Substitutions in a nanobody modelled against a Frigoribacterium DUF2218 protein

The starting design is a 126-residue nanobody (VHH) that sits against helices, a strand and adjoining loops of a DUF2218 domain-containing protein from Frigoribacterium. Every structure and outcome here comes from computation, with nothing measured in an assay.

Target sequence: MIAMSALVRPTAGIRPVRQLEQSLRRDYESVPVTPHRFLVRFADGPVLITDELGSLRVDVVVSDERAARHFEDSFRTEIAVRLEEGSLDVSWSRPATVPQPLR

Starting nanobody: EVQLVESGGGVVQPGGSLRLSCAASGFTFSYRAMHWVRQAPGKGPEWVSSIDASGGSTLYADSVKGRFTISRDNSKNTLYLQMNSLRPEDTALYYCARTLSSFLSVDPKTIRFDYSSQGTLVTVSS

Co-folded model of the target and the binder:
């Protein structure tokens, strides 16, 4: 199992970050965890979205490297379909620990 | 102009097989989750199968699991449905549809299609 994280930051104003958050809540089933965190329920498993003051943190656990690549590509595509190119900066990392709601 | 054009329908005996194709144009096919829906005579639409934008994840209605296989070829902008072990109750108009989303929802019954094809008739009878 591989833990993956993305930090989604705006390149100018925060509106594209808010648009992404709202579209995820609108188009998928979501479950509130805290006022600043929610799970999005994809068919492949839950994804934790955390609102971090003008950016979003995205956390997911995947089975292997192929699933990791698939999630990265799919998430980038989700952004590209909804938002102007270059309006968001996405940084991926592999954290050592998994956030509690994804355990 | 967005177009979805399906083919491969026809008449087949119970236990037979058919392969449906759906050719896409006018949009970036590889960005969209794609779906098959069917509508039997006198009934409402029934979701059949879904595939995410990359082809990495698939979902099936319980009524077709193990018999139908959804696939896509993003290099050819084409969606497929391989239907095996066909039964008379599979008789329907089959059409392909797309959503805005690249991922698949956990509940396919909440899917909102933004574009659908005209449909191809599949008749399963002796």
């Amino acid at each position: 199992m591989i833990a993956m994280s993305a930090l989604v930051r705006p390149t100018a104003g925060i509106r594209p970050v808010r648009q992404l958050e709202q579209s995820l809540r609108r188009d998928y089933e979501s479950v509130p965890v805290t006022p600043h965190r929610f799970l999005v329920r994809f068919a492949d498993g839950p994804v934790l979205i955390t609102d971090e003051l003008g950016s979003l943190r995205v956390d997911v656990v995947v089975s292997d490297e192929r699933a990791a690549r698939h999630f990265e590509d799919s998430f980038r595509t989700e952004i590209a379909v909804r938002l102007e190119e270059g309006s968001l900066d996405v940084s991926w990392s592999r954290p050592a620990t998994v956030p509690q709601p994804l355990r | 102009e967005v177009q979805l054009v399906e083919s491969g329908g026809g008449v087949v005996q119970p236990g037979g097989s058919l392969r449906l194709s759906c050719a896409a144009s006018g949009f970036t096919f590889s960005y969209r989750a794609m779906h098959w829906v069917r509508q039997a005579p006198g009934k409402g639409p029934e979701w059949v199968s879904s595939i995410d934008a990359s082809g990495g994840s698939t979902l099936y209605a319980d009524s077709v699991k193990g018999r139908f296989t959804i696939s896509r070829d993003n290099s050819k902008n084409t969606l497929y449905l391989q239907m095996n072990s066909l039964r008379p109750e599979d008789t329907a108009l089959y059409y392909c549809a797309r959503t805005l989303s690249s991922f698949l929802s956990v509940d396919p019954k909440t899917i909102r299609f933004d574009y659908s094809s005209q449909g191809t008739l599949v008749t399963v009878s002796s």

Numbering is sequential along each chain, not by an antibody scheme. The binder's CDR3 loop supplies much of the interface, with Phe103 lying among target Tyr28, Phe42, Phe71 and Phe75. Binder Leu104 and Val106 form backbone-to-backbone hydrogen bonds with target Ala43 and Arg41, respectively. Outside that loop, binder Tyr31 rests on target Thr77 and Val81, while binder Asp52 and Ser54 hydrogen-bond to target His70. Each variant alters the binder and is compared with the parent sequence, the best design up to that point.

Val106Ala has a positive predicted effect. Alanine keeps the backbone bond and packing with target Arg41 but gives up valine's contact with target Phe42. A smaller side chain may let the backbones pair more comfortably. The variant becomes the parent sequence.

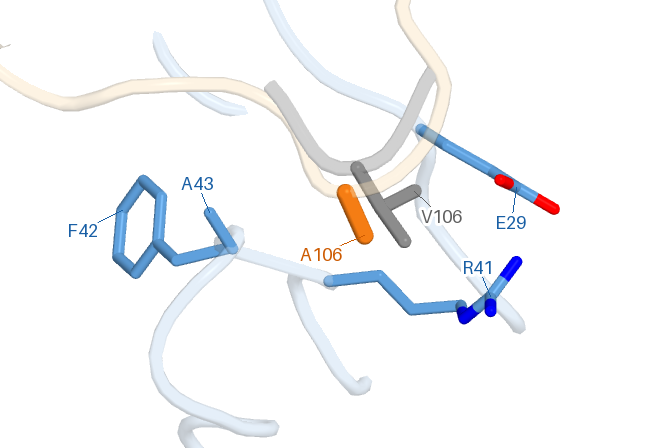
Val106Ala beside target Arg41 and Phe42, with the old side chain gray, the new one orange and target residues blue. Each close-up shows one of several predicted models, with close polar atoms joined by dashes; only those that persist from model to model count as bonds in the text.

With Thr110Phe, the nanobody is expected to be a stronger binder, and the substitution is kept. Threonine only grazes target Glu29, whereas phenylalanine lies against it, probably because the broad ring can reach the nonpolar part of the glutamate.

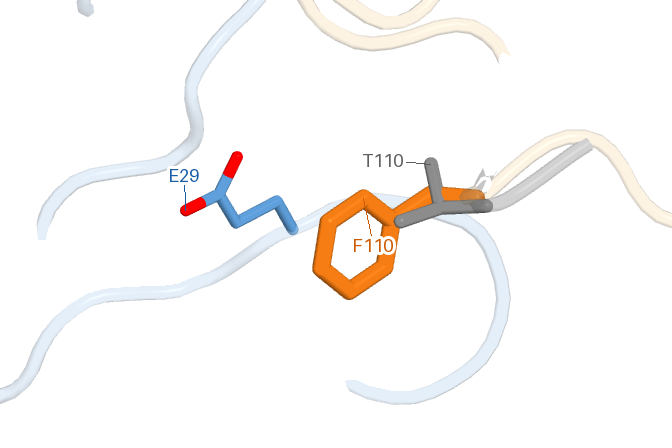
Thr110Phe next to target Glu29.

The predicted effect of Tyr31Ile is negative, so tyrosine stays. Isoleucine still meets target Thr77 and Val81 but no longer reaches Ala80, and binder Ser101 loses its hydrogen bond to target Arg82. The shorter, branched side chain may cover this helix less well.

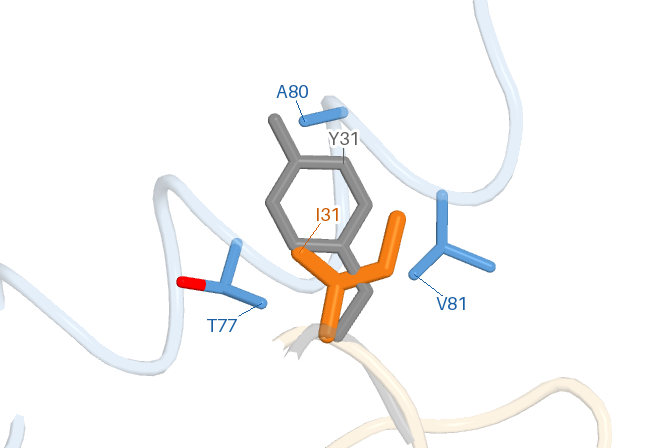
Tyr31Ile with target Thr77, Ala80 and Val81.

Combining Ser102Phe with Leu104Asn is expected to give a far weaker binder, and neither is retained. In the parent sequence, Ser102 hydrogen-bonds to target Ser74 and Glu78, and Leu104 pairs with the backbone of target Ala43. The variant cannot be placed reliably on the target, so its contacts are unknown. A ring at 102 could crowd the helix, but the asparagine may also contribute.

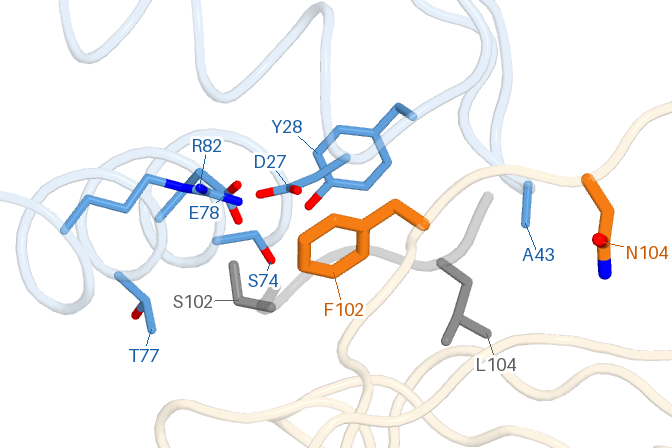
Ser102Phe and Leu104Asn laid onto the parent's pose, near target Ala43, Ser74, Thr77 and Glu78.

Phe110Tyr is predicted to be about neutral. Either ring rests against target Glu29, and the added hydroxyl makes no new contact. The parent sequence keeps phenylalanine.

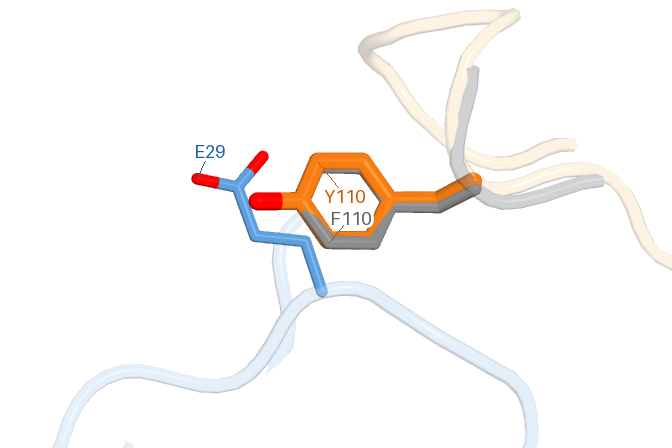
Phe110Tyr beside target Glu29.

Phe110Pro has a negative predicted effect and is set aside. Proline makes no lasting contact with the target, although binder Ser105 gains a hydrogen bond to the backbone of target Glu29. That bond apparently does not make up for the lost ring, and proline may also constrain the loop.

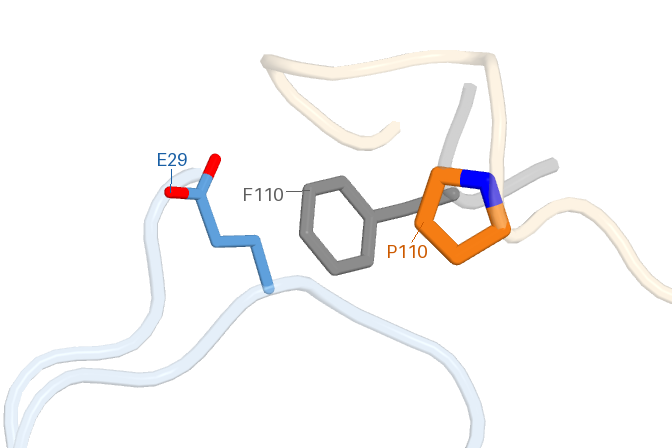
Phe110Pro beside target Glu29.

The variant carrying Tyr31Ile and Leu100Tyr is expected to bind more weakly, leaving the parent sequence unchanged. Position 31 again loses target Ala80. Tyr100 trades leucine's contact with target Arg82 for packing on target Val81 and a hydrogen bond to its backbone. Elsewhere, binder Leu104 gains packing on target Ala43, and binder Ser102 loses its bond to target Ser74. Since Tyr31Ile is unfavorable alone, the result says little about Tyr100.

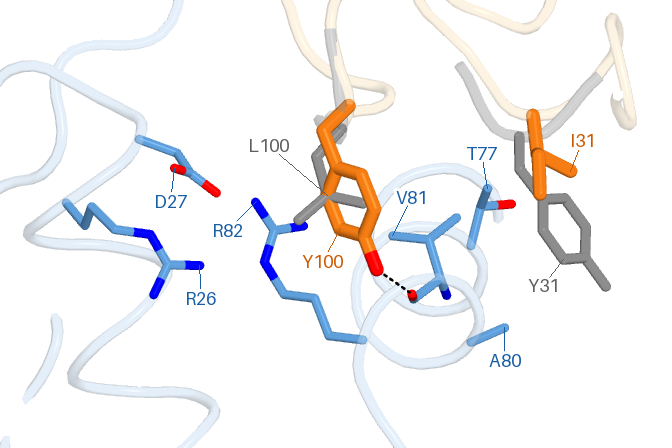
Tyr31Ile and Leu100Tyr with target Thr77, Ala80, Val81 and Arg82.

For Asp52Ala, the predicted effect is strongly negative, and aspartate is retained. Asp52 hydrogen-bonds to target His70 while lying near the like-charged target Asp44, whereas alanine has no stable target contact. The bond seems to be worth much more than any relief from charge repulsion.

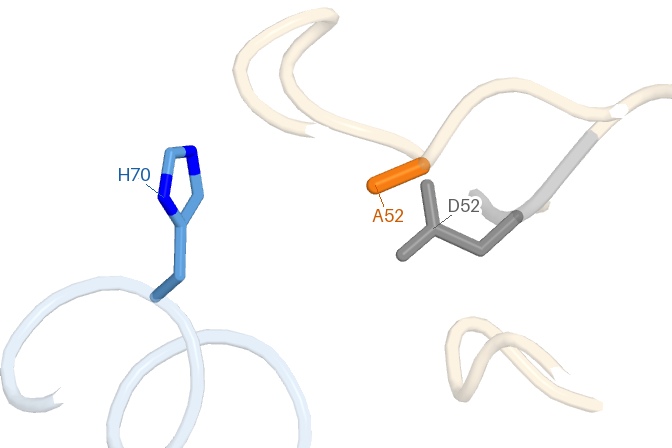
Asp52Ala next to target His70.

Ser102Val with Leu104Ile yields a stronger predicted binder, which becomes the parent sequence. Val102 gives up serine's side-chain hydrogen bonds but fits against target Ser74, Thr77 and Glu78, while its backbone bonds to target Tyr28 and Glu78. Ile104 keeps the backbone pairing with target Ala43 and adds packing there. Among other shifts, binder Ser101 loses its bonds to target Tyr28 and Arg82, and binder Arg112 gains one to the backbone of target Arg26. Compact, branched nonpolar side chains may fit this surface more closely, though neither substitution can be credited separately.

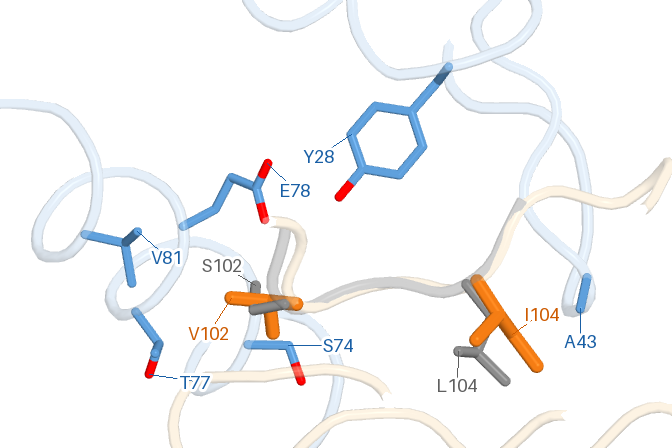
Ser102Val and Leu104Ile among target Tyr28, Ala43, Ser74, Thr77 and Glu78.

Together, Phe103Tyr and Ile104Leu have a large negative predicted effect and are dropped. Tyr103 gains hydrogen bonds to target Glu78 and the backbone of target Phe71 but loses contact with Phe75. Leu104 keeps its backbone bond to target Ala43 without the packing. A hydroxyl may be hard to accommodate in the largely aromatic pocket around 103, but its cost cannot be separated from that of the reversion at 104.

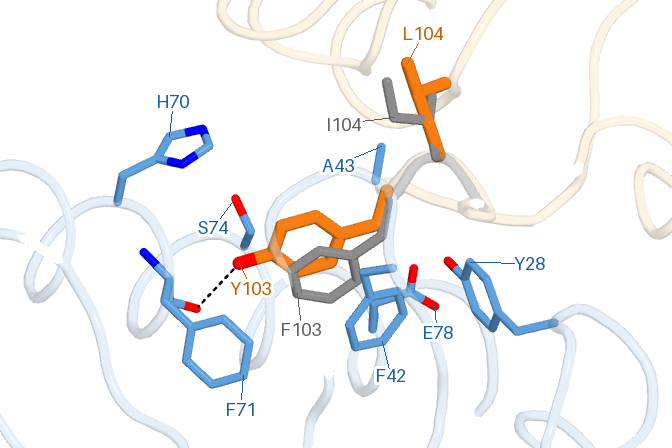
Phe103Tyr and Ile104Leu with target Tyr28, Phe42, Ala43 and Phe71.

Phe103Trp is expected to make a much weaker binder and is not adopted. Tryptophan touches the same pocket residues and adds a backbone bond to target Glu78, but binder Asp52 loses its hydrogen bond to target His70. The larger ring may shift the nanobody enough to disturb that part of the interface.

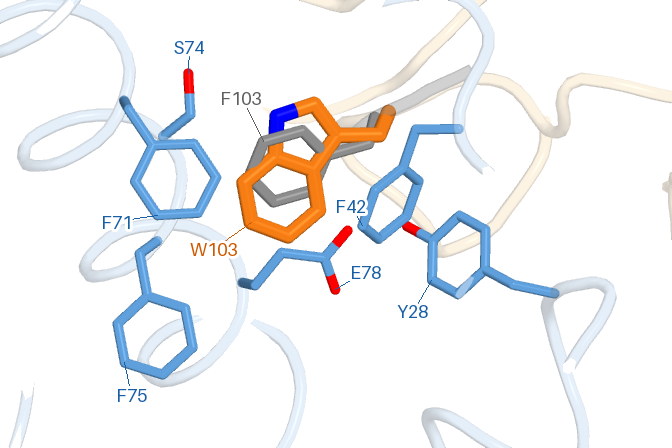
Phe103Trp among target Tyr28, Phe42, Phe71 and Phe75.

The computed effect of Ser101His is negative, so serine remains. Serine simply rests on target Tyr28, whereas histidine also contacts and hydrogen-bonds to target Asp27 and Arg82. Meanwhile, binder Leu100 parts from target Val81, and binder Arg112 from target Arg26. Those losses may offset the gains, but the contacts do not clearly explain the result.

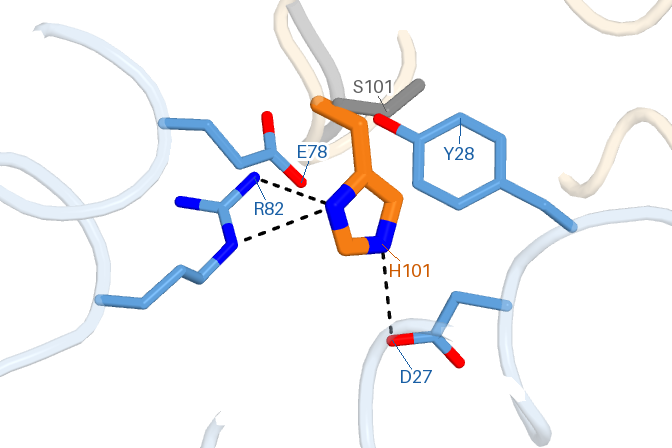
Ser101His with target Asp27, Tyr28, Glu78 and Arg82.

Pairing Ser54Met with Phe103Trp gives a far weaker predicted binder, and the parent sequence stands. Methionine replaces the hydrogen bond to target His70 with packing on His70 and Asp73. Trp103 keeps the pocket contacts, while binder Leu100 and Arg112 lose their packing on the target. Tryptophan alone is already very costly, so methionine's share is unclear. Binder Asp52 keeps its bond this time, which suggests that bulk in the pocket is the more general problem.

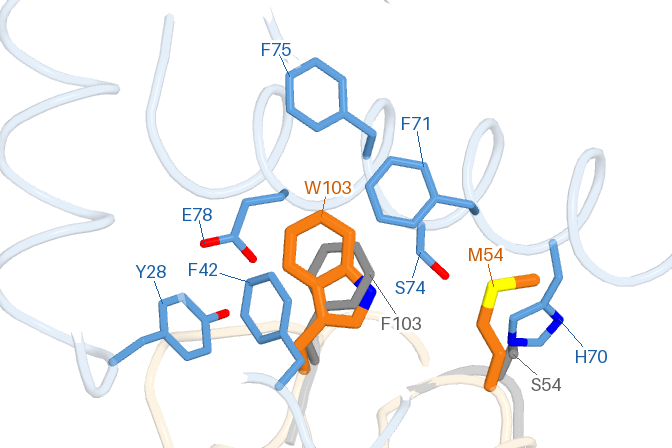
Ser54Met and Phe103Trp with target Tyr28, Phe42, His70, Phe71 and Phe75.

Tyr31Arg leaves predicted binding essentially unchanged and is not carried forward. Arginine lies on target Thr77 and Val81 as tyrosine does. Its long side chain may stand in for the ring better than the shorter isoleucine can.

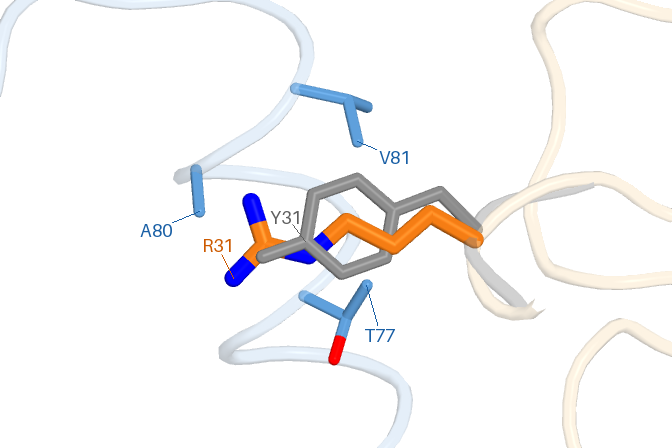
Tyr31Arg with target Thr77, Ala80 and Val81.

The joint predicted effect of Gly56Val and Ser105Ile is roughly neutral, and neither is kept. Both original residues only brush the target, whereas Val56 settles against target His70 and Ile105 against target Tyr28. Binder Leu100 and Arg112 lose their packing on target Val81 and Arg26, so gains and losses may cancel.

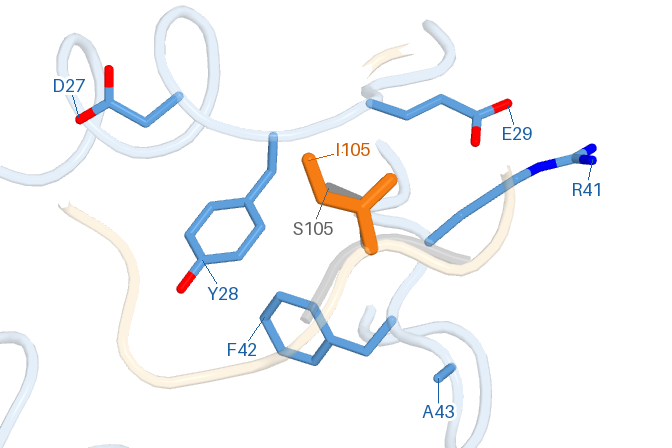
Ser105Ile near target Tyr28, Glu29, Arg41, Phe42 and Ala43.

With Asp52Tyr and Ala106Val, the nanobody is expected to be a far weaker binder, and the variant is discarded. No dependable binding arrangement emerges, so the fate of the bonds to target His70 and Arg41 is unknown. The starting design accommodates Val106, and Asp52Ala is very costly, which makes position 52 the likelier main cause.

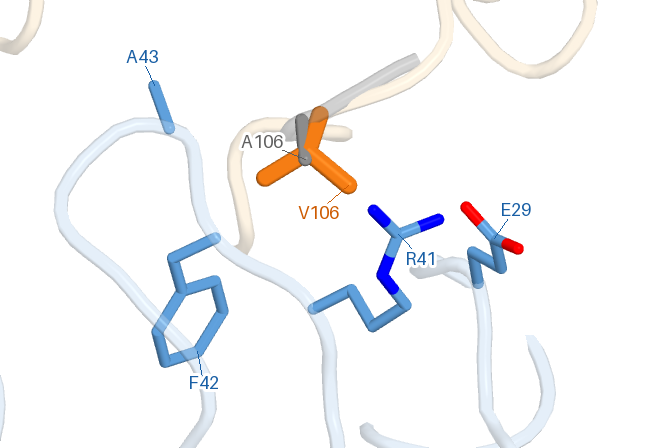
Ala106Val laid onto the parent's pose, near target Arg41, Phe42 and Ala43.

Leu100Tyr with Phe103Leu has a positive predicted effect, and both are kept. Tyr100 retains leucine's contact with target Val81, adds a hydrogen bond to its backbone and reaches target Arg82. Leu103 still nestles among target Tyr28, Phe42, Phe71 and Ser74. It gives up packing on target Phe75 and Glu78 but gains a backbone bond to Glu78, and binder Arg32 now touches target Val81. A smaller pocket residue may let the loop seat better, although neither substitution is tested alone.

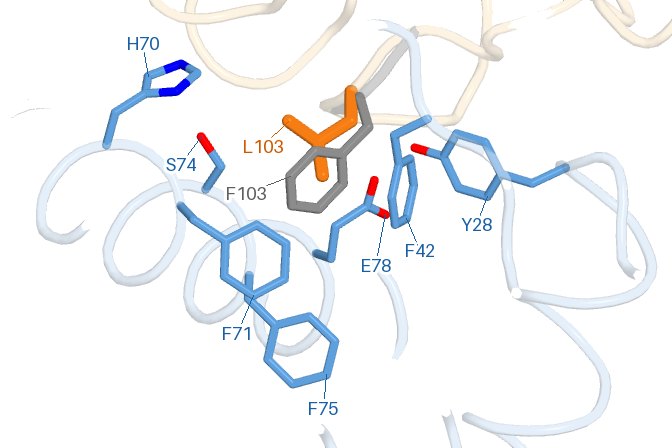
Phe103Leu among target Tyr28, Phe42, Phe71, Ser74, Phe75 and Glu78.

This variant is the best design overall, carrying Leu100Tyr, Ser102Val, Phe103Leu, Leu104Ile, Val106Ala and Thr110Phe. Its interface is modelled with confidence, and it is expected to be a far stronger binder than the starting design.

Final nanobody: EVQLVESGGGVVQPGGSLRLSCAASGFTFSYRAMHWVRQAPGKGPEWVSSIDASGGSTLYADSVKGRFTISRDNSKNTLYLQMNSLRPEDTALYYCARTYSVLISADPKFIRFDYSSQGTLVTVSS

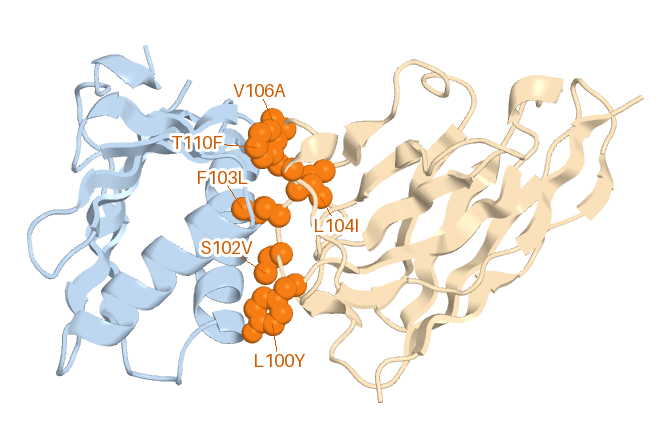
The whole final complex, with the target pale blue, the binder pale orange and side chains that differ from the start as orange spheres.

Against this target, the predictions favor a binder that places a hydrophobic side chain no larger than phenylalanine at 103, in the pocket lined by target Tyr28, Phe42 and Phe71. The best combination has leucine there and tyrosine at 100, against target Val81 and Arg82. On either side of 103, the predictions favor valine at 102 together with isoleucine at 104. They also prefer a small residue at 106, with the backbones of 104 and 106 paired to target Ala43 and Arg41, and an aromatic ring at 110 against target Glu29. Beyond CDR3, they favor keeping binder Asp52 bonded to target His70 and a long side chain, tyrosine or arginine, at 31.

The binder changes predicted to be worth avoiding are tryptophan at 103, loss of Asp52, isoleucine at 31, histidine at 101 and proline at 110. Phe102 with Asn104, and Tyr103 with Leu104, are also strongly disfavored, though only as tested pairs.